The starting design is an antibody Fv against the bacterial quinol monooxygenase YgiN. All structures and binding effects here are predictions, not measurements, and may be mistaken.

Target sequence: MIKVIAKSFPKEGKVENILELSKELVKETLKENGCIKYEMYQDIKDPNVLIMIEEWETIEDLNSHMASEHFKRIVPKIGEYREKDSEISVCKKLI

Starting design: VH: QVQLLQSGAELVRPGSSVKISCKASGYDFANNDMHWVKQRPGQGLEWIGQIFPVFDDIHYNGNFRDKATLTADKSSSTAYMHLSSLTSEDSAVYFCARQKPFKSKFDYWGQGTLVTVSA VL: DIQMTQSPASLSVSVGETVTITCRASENIYKYLIWYQQKQGKSPQLLVYAASKLADGVPSRFSGSGSGTQYSLKINSLQSEDFGSYYCQHKNPFTATFGAGTKLEIK

Folding the sequences together gives this model.
């Protein structure tokens, strides 16, 4: 089981633009084989911090996700609304 | 400071093998991709393959699948490339390069390791 | 697999001139296009990423542009330190592909 924690930093006033694009990304991603969880969260103390929490059965499933049509099309569009590069951790469970 | 320090130049005979190292410092080695790139004298860059050490996830350029073997030692933060059955076509400079997860760019490169295959 | 066609193979130009190098992908790469600079005898260095974003420390005379299958690197008012080789690259999760390179030489 692979956990991905992706923190995004929207430009001032652009959170809703990212959320709108993310709805389609989430919908298509949840149809993929090996997708266990794909959910977006907002930091309670800083509404300009968005966090995607993902769970995948295997590293191969995560690699297939990144090669998908919806990922390749949508993720760059989301990136145009970011203030800076996202921070991403790809983790395996230890406990 | 991110640094990638490669092992020194190698002079080897045809038909032998060589193992090149790339020691990483200044970042989380296990949770970043390491790439290997070949450059023959006066030629362009050729991607060999990549390893993601935390999952031992390895992908090769098909032209190198029977030539190169990538490994990583997470405890020493060192990536390795083993080249087998060497010929004169393998005489080149070999680079290691880092990629952060989900980023496409190779943002830090090693200094290169010259391999010379000579009778 | 995605093919990257880079042109020209070489350019002979003078300091102060404007240079454009192009890179064509065999399919839409959604601005996942990187440029590297390599000076003679040195390692490649990141120059541009995401088609148009300059890496830290890269002078503003460099600019990247493009979308879809067509991408360009432009150097305005070329300086003596800009001579060397330039490579475009596309990366997907399983492979990376370099263009053949462009050697930029002093006329």
């Amino acid at each position: 089981m692979i956990k991905v924690i992706a923190k995004s930093f929207p430009k001032e006033g652009k959170v809703e633009n990212i959320l709108e694009l993310s709805k389609e990304l989430v919908k298509e991603t949840l149809k993929e084989n090996g997708c266990i969880k794909y959910e977006m969260y907002q930091d309670i103390k800083d509404p300009n911090v968005l966090i995607m929490i993902e769970e995948w059965e295997t590293i191969e499933d995560l690699n297939s996700h990144m090669a998908s049509e919806h990922f390749k099309r949508i993720v760059p569009k989301i990136g145009e609304y970011r203030e800076k590069d996202s921070e991403i951790s790809v983790c395996k469970k230890l406990i | 400071q991110v640094q990638l320090l490669q092992s020194g130049a190698e002079l080897v005979r045809p038909g032998s093998s060589v193992k090149i190292s790339c020691k990483a410092s200044g970042y989380d080695f296990a949770n970043n991709d390491m790439h290997w790139v070949k450059q023959r004298p006066g030629q362009g860059l050729e991607w060999i393959g990549q390893i993601f050490p935390v999952f031992d996830d390895i992908h090769y350029n098909g032209n190198f699948r029977d030539k190169a073997t990538l490994t990583a030692d997470k405890s020493s933060s060192t990536a390795y490339m083993h080249l087998s059955s060497l010929t004169s076509e393998d005489s080149a400079v070999y680079f290691c390069a880092r990629q952060k997860p989900f980023k496409s760019k190779f943002d830090y490169w090693g200094q290169g390791t010259l391999v010379t295959v000579s009778a | 697999d995605i093919q990257m066609t880079q042109s020209p193979a070489s350019l002979s130009v003078s300091v102060g001139e404007t240079v454009t190098i192009t890179c064509r992908a065999s399919e839409n790469i959604y601005k996942y296009l990187i440029w590297y600079q390599q000076k003679q005898g040195k390692s490649p260095q990141l120059l541009v990423y995401a088609a148009s974003k300059l890496a830290d420390g890269v002078p503003s005379r460099f600019s990247g542009s493009g979308s879809g299958t067509q991408y360009s690197l432009k150097i305005n008012s070329l300086q003596s330190e800009d001579f060397g080789s330039y490579y475009c690259q596309h990366k997907n999760p399983f492979t990376a592909t370099f263009g053949a390179g462009t050697k930029l030489e002093i006329k």

Numbering runs sequentially along each chain. Antibody residues are marked HC (heavy chain) or LC (light chain), and unmarked residues belong to the target.

CDR-H2 covers I2, I59, V90 and K92, while CDR-H3 reaches a hydrophobic patch between helix and strand residues, including L62, M66 and I88. The light chain lies along the helical surface from N63 to E80. Each candidate is built on the incumbent, the best design so far.

## HC V54G

HC V54, in CDR-H2, rests against K92. When introduced into this binder, V54G is predicted to impair binding severely. The candidate has no reliable docked position. Glycine removes the side chain and frees the backbone, which may loosen a loop that carries several contacts.

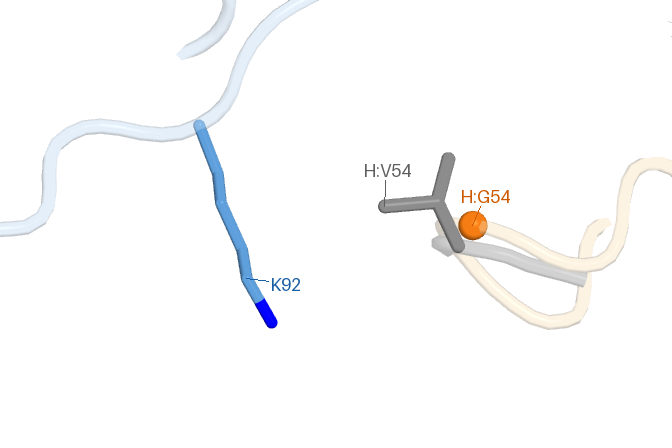
HC V54G beside K92, with the old side chain in gray, the new one in orange and target residues in blue. Dashes in these pictures mark polar contacts in a single prediction; the text counts only contacts that most of the models share.

## LC Y49D

Framework residue LC Y49 only grazes D85. Between the incumbent and the Y49D candidate, neither is predicted to be the clearly better binder, so the incumbent stays. The aspartate makes no lasting contact. LC K53 gains a salt bridge to D85, while HC K103 trades its hydrogen bonds to S86 for contact with D85. These shifts may roughly cancel.

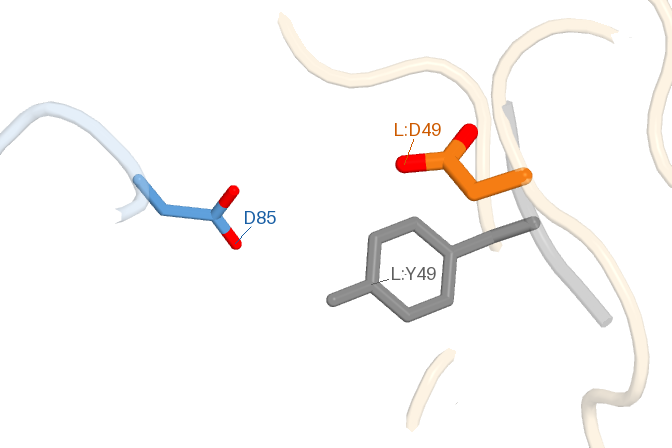
LC Y49D, shown with D85.

## LC Y30M and LC F94K

LC Y30 in CDR-L1 lies against K72 and R73, and LC F94 in CDR-L3 against N63. The double candidate's predicted affinity decreases, and it is dropped. Methionine keeps the tyrosine's partners, but lysine only brushes E60 and N63. Despite gains elsewhere, including a hydrogen bond from LC N92 to K72, HC F102 loses V90 and HC K103 loses its bonds to S86. Losing either ring could be responsible.

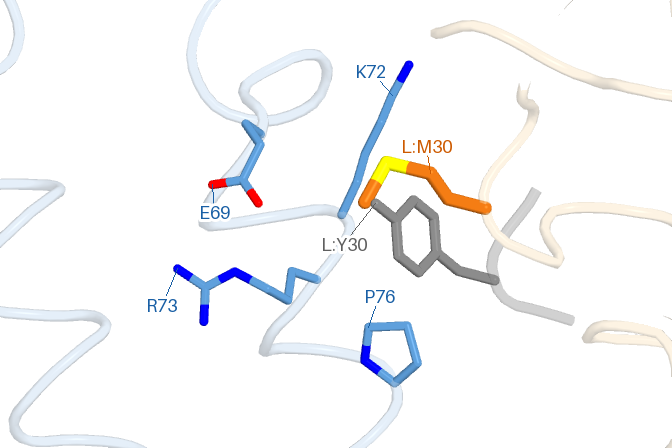
The LC Y30M site, with E69, K72, R73 and P76.

## LC Y32K

LC Y32, in CDR-L1, sits against P76. Compared with the incumbent, Y32K is predicted to reduce affinity sharply. No dependable complex emerges. A ring offers proline a broad nonpolar face, whereas lysine probably fits poorly and brings positive charge near K72.

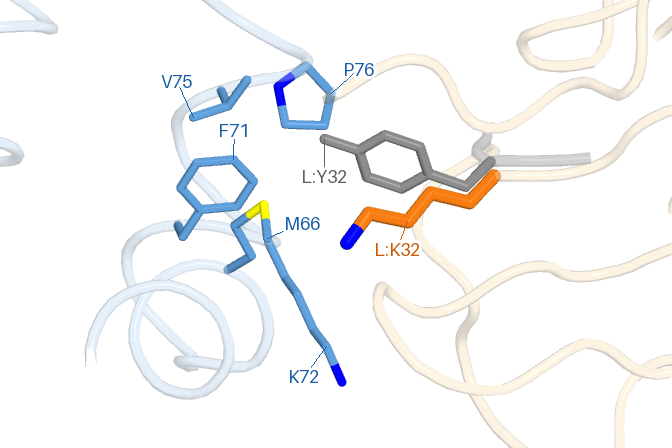
LC Y32K laid onto the earlier design's pose, with M66, F71, K72, V75 and P76.

## HC F102L

HC F102, in CDR-H3, contacts V4, L62, M66, F71, I88 and V90. The call for F102L is that predicted binding is up, making this candidate the incumbent. Leucine gives up V4 and F71 but keeps the rest, while HC K103 now reaches I88 and LC P93 reaches N63. A smaller hydrophobic side chain may let the neighbouring residues settle closer.

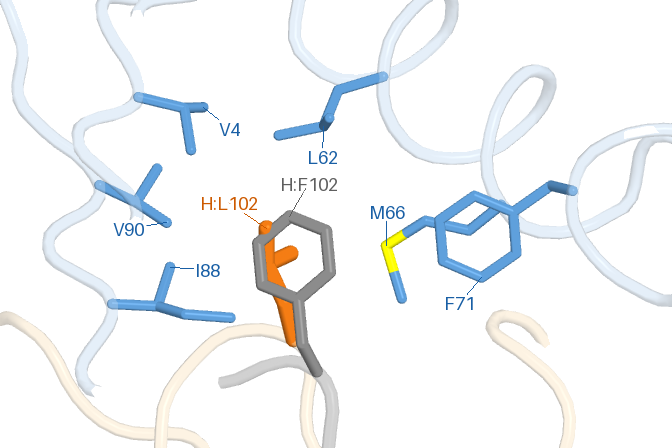
HC F102L among V4, L62, M66, F71, I88 and V90.

## HC K105P

HC K105, in CDR-H3, forms a salt bridge with D85. Introducing K105P greatly lowers the binder's predicted affinity. The model cannot place this candidate with confidence. Proline removes the charge and restricts the backbone, so the lost bridge, a distorted loop or both could be the cause.

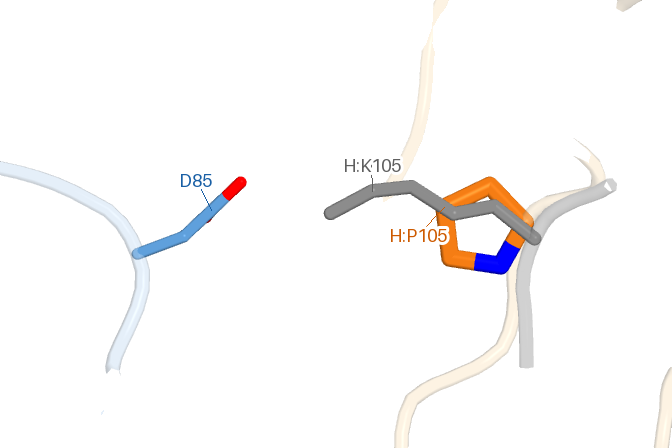
HC K105P, shown with D85.

## HC F55Y

HC F55, in CDR-H2, nestles among I2, I59, V90 and K92. In this binder, F55Y is expected to impair binding badly. Its docking becomes uncertain. Tyrosine adds only a hydroxyl, which suggests a snug, largely nonpolar site with no room or hydrogen-bond partner for it.

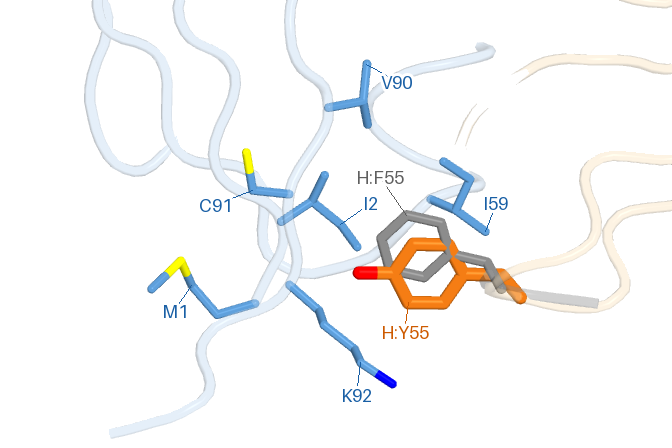
HC F55Y among M1, I2, I59, V90, C91 and K92.

## HC D33S

HC D33, in CDR-H1, has no persistent contact with the target. Of the incumbent and the D33S candidate, the better predicted binder is the candidate, which takes over. Serine makes no lasting contact either, so the contacts do not explain the gain. Removing a charge might help the binder's own loops settle.

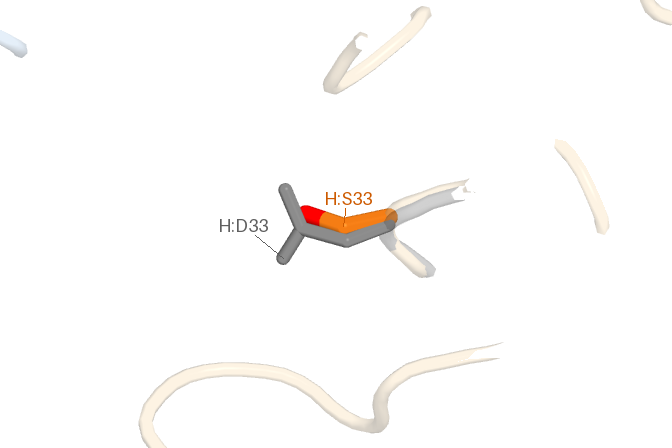
HC D33S, with no target residue close enough to draw.

## HC L102F

HC L102 touches L62, M66, I88 and V90, and this mutation restores the original ring alongside HC S33. The candidate's computed affinity decreases, so leucine stays. Phenylalanine regains V4 and F71, but HC K103 loses both I88 and the salt bridge it makes to D85 in the incumbent. Leucine is thus favored in both backgrounds, perhaps because the ring's extra reach comes at its neighbour's expense.

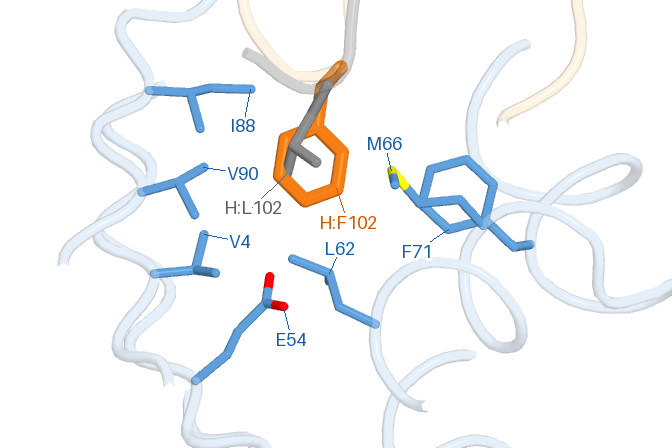
HC L102F with V4, E54, L62, M66, F71, I88 and V90.

## LC Y30K

LC Y30 lies against K72 and R73, and here it changes alone. Relative to the incumbent, Y30K is predicted to reduce affinity steeply. No trustworthy binding position is found. An aromatic ring can lie along these long basic side chains, whereas lysine would likely repel them.

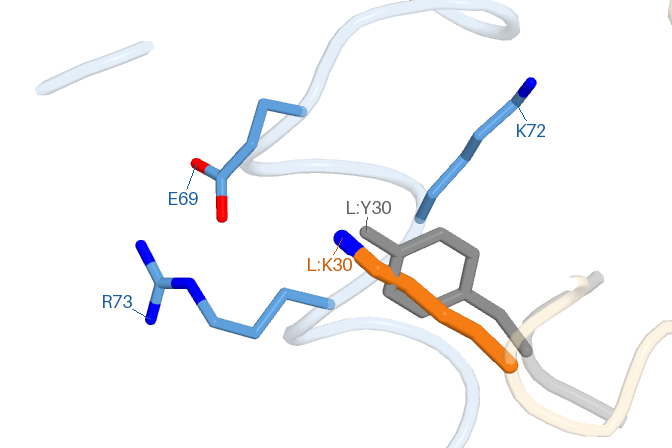
LC Y30K beside E69, K72 and R73.

## HC F52I and HC P101I

HC F52 in CDR-H2 contacts I59 and V90, and HC P101 in CDR-H3 also meets V90. For this pair, predicted binding is far down. HC I101 still touches V90, but HC I52 no longer holds onto the target. HC K103 loses its salt bridge to D85 and a hydrogen bond to S86, although LC Y49 gains a hydrogen bond to D85. Shorter reach at HC 52 or altered loop shape at HC 101 could each contribute.

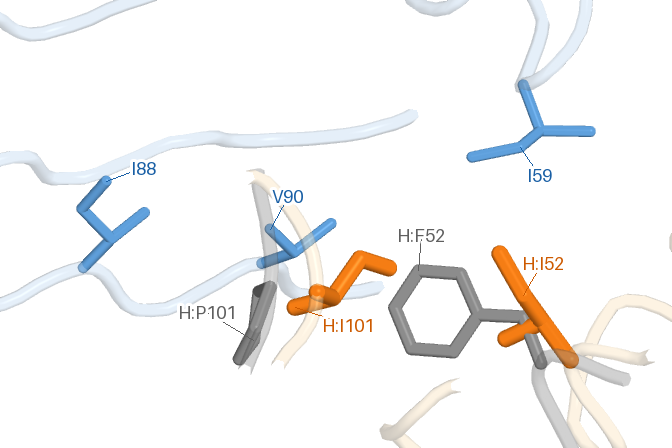
HC F52I and HC P101I, with I59, I88 and V90.

## HC K103L and LC Y32F

HC K103, in CDR-H3, forms a salt bridge with D85, hydrogen-bonds to S86 and touches I88. LC Y32 now meets K72 as well as P76. Introducing both mutations raises predicted affinity, and the pair is carried forward.

HC L103 only skims the lysine's partners, and HC L102 loses V90. However, LC F32 adds F71 to its contacts, and LC Y49 lies against D85 and hydrogen-bonds to it. Phenylalanine may suit the nonpolar surface while LC Y49 partly replaces the lysine, but neither mutation is tested alone.

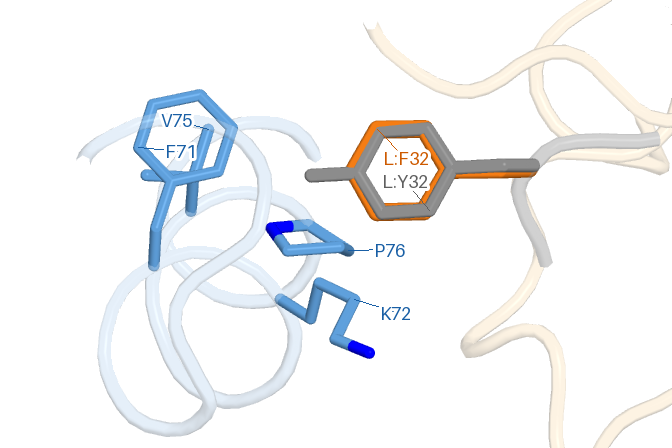
The LC Y32F site, with F71, K72, V75 and P76.

## HC D57L and HC L102K

HC D57, in CDR-H2, touches I59 and hydrogen-bonds to N63, while HC L102 contacts M66 and I88. Together, these mutations are predicted to impair binding heavily. The candidate finds no convincing placement. Leucine cannot make the side-chain hydrogen bond, and lysine brings charge to a hydrophobic patch, so either could account for the loss.

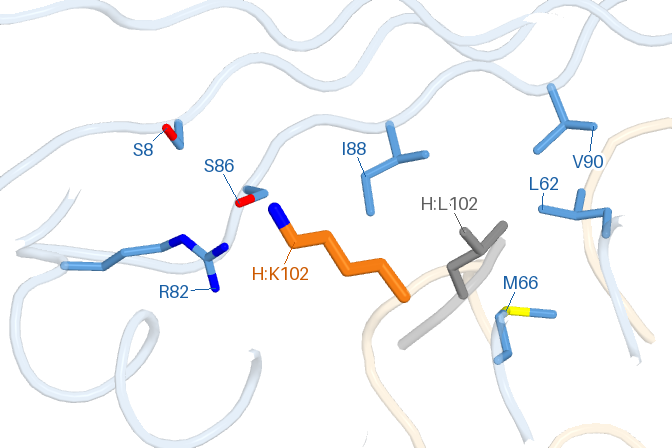
HC L102K laid onto the earlier design's pose, with nearby residues including L62, M66, I88 and V90.

## HC F52R and LC P93I

HC F52 leans on I59 and V90, and LC P93 in CDR-L3 fits against N63, M66 and A67. Of the incumbent and this candidate, the incumbent is by far the better predicted binder. The candidate's position on the target is unresolved. Arginine is probably a poor partner for nonpolar residues, and replacing proline may reshape CDR-L3, but the effects cannot be separated.

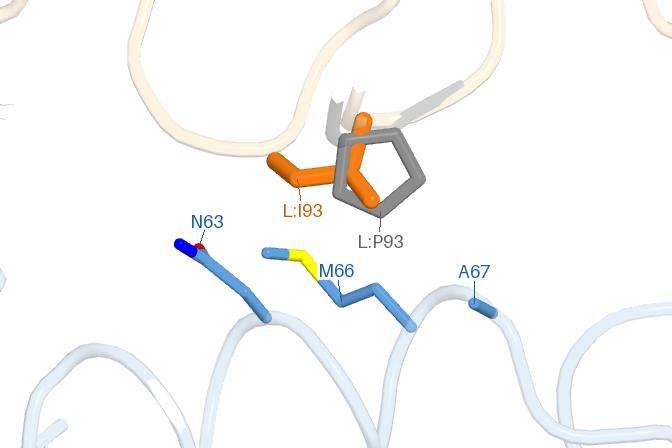
The LC P93I site, with N63, M66 and A67.

## HC P101F

HC P101 contacts V90 from beside HC L102. The P101F candidate's predicted affinity decreases, and proline stays. Phenylalanine meets I88 instead of V90. Neither hydrophobic replacement tried here appears in an improved design, which suggests that proline's compact shape and backbone constraint matter.

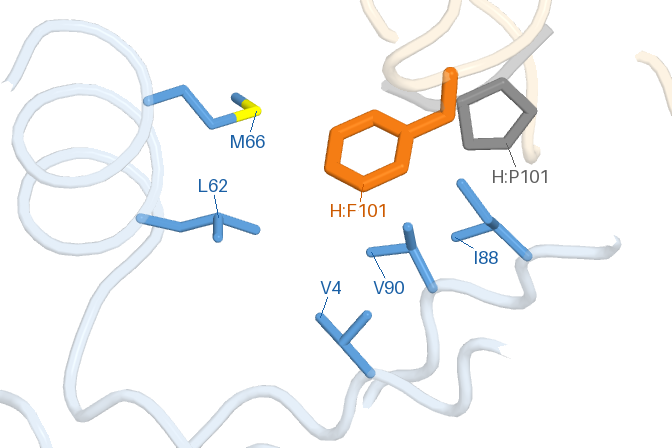
HC P101F with V4, L62, M66, I88 and V90.

## The final design

The best design carries HC D33S, HC F102L, HC K103L and LC Y32F. It is predicted to bind far better than the start, with a confidently modelled interface.

Final design: VH: QVQLLQSGAELVRPGSSVKISCKASGYDFANNSMHWVKQRPGQGLEWIGQIFPVFDDIHYNGNFRDKATLTADKSSSTAYMHLSSLTSEDSAVYFCARQKPLLSKFDYWGQGTLVTVSA VL: DIQMTQSPASLSVSVGETVTITCRASENIYKFLIWYQQKQGKSPQLLVYAASKLADGVPSRFSGSGSGTQYSLKINSLQSEDFGSYYCQHKNPFTATFGAGTKLEIK

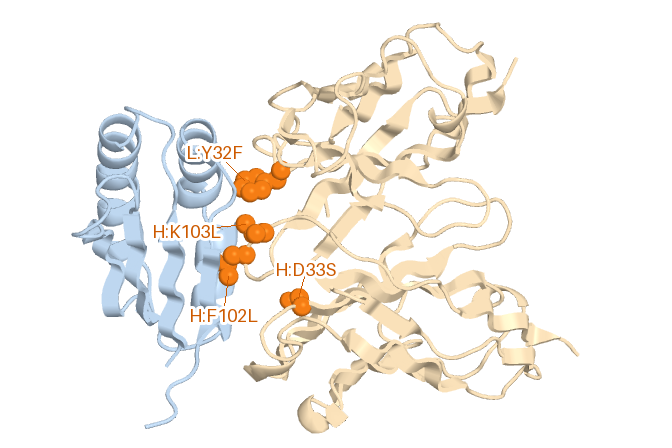
The final complex, with the target in pale blue, the binder in pale orange and side chains that differ from the start as orange spheres.

## What YgiN wants from a binder

The predictions favor closely fitted nonpolar side chains over I2, I59, V90 and the aliphatic part of K92. That means valine at HC 54, phenylalanine at HC 55 and proline at HC 101, and probably phenylalanine at HC 52, which is changed only in pairs. Against M66 and I88, leucine at HC 102 is preferred to the larger phenylalanine.

On the helical surface, they favor rings at LC 30 and LC 32, facing K72, R73 and P76. LC P93 and LC F94 cover the region around N63, though their individual importance is untested.

The best design keeps polar links from HC K105 and LC Y49 to D85, HC D57 to N63, LC K31 to E80 and LC K53 to the G79 backbone. Those of HC K103 appear dispensable, at least alongside LC F32. Away from direct contact, serine is preferred to aspartate at HC 33.

The predictions argue against lysine at LC 30 or LC 32, a hydroxyl on the HC 55 ring, glycine at HC 54, proline at HC 105 and extra bulk at HC 101 or HC 102. Charge facing the hydrophobic patches also looks unfavorable, although that evidence comes from paired mutations.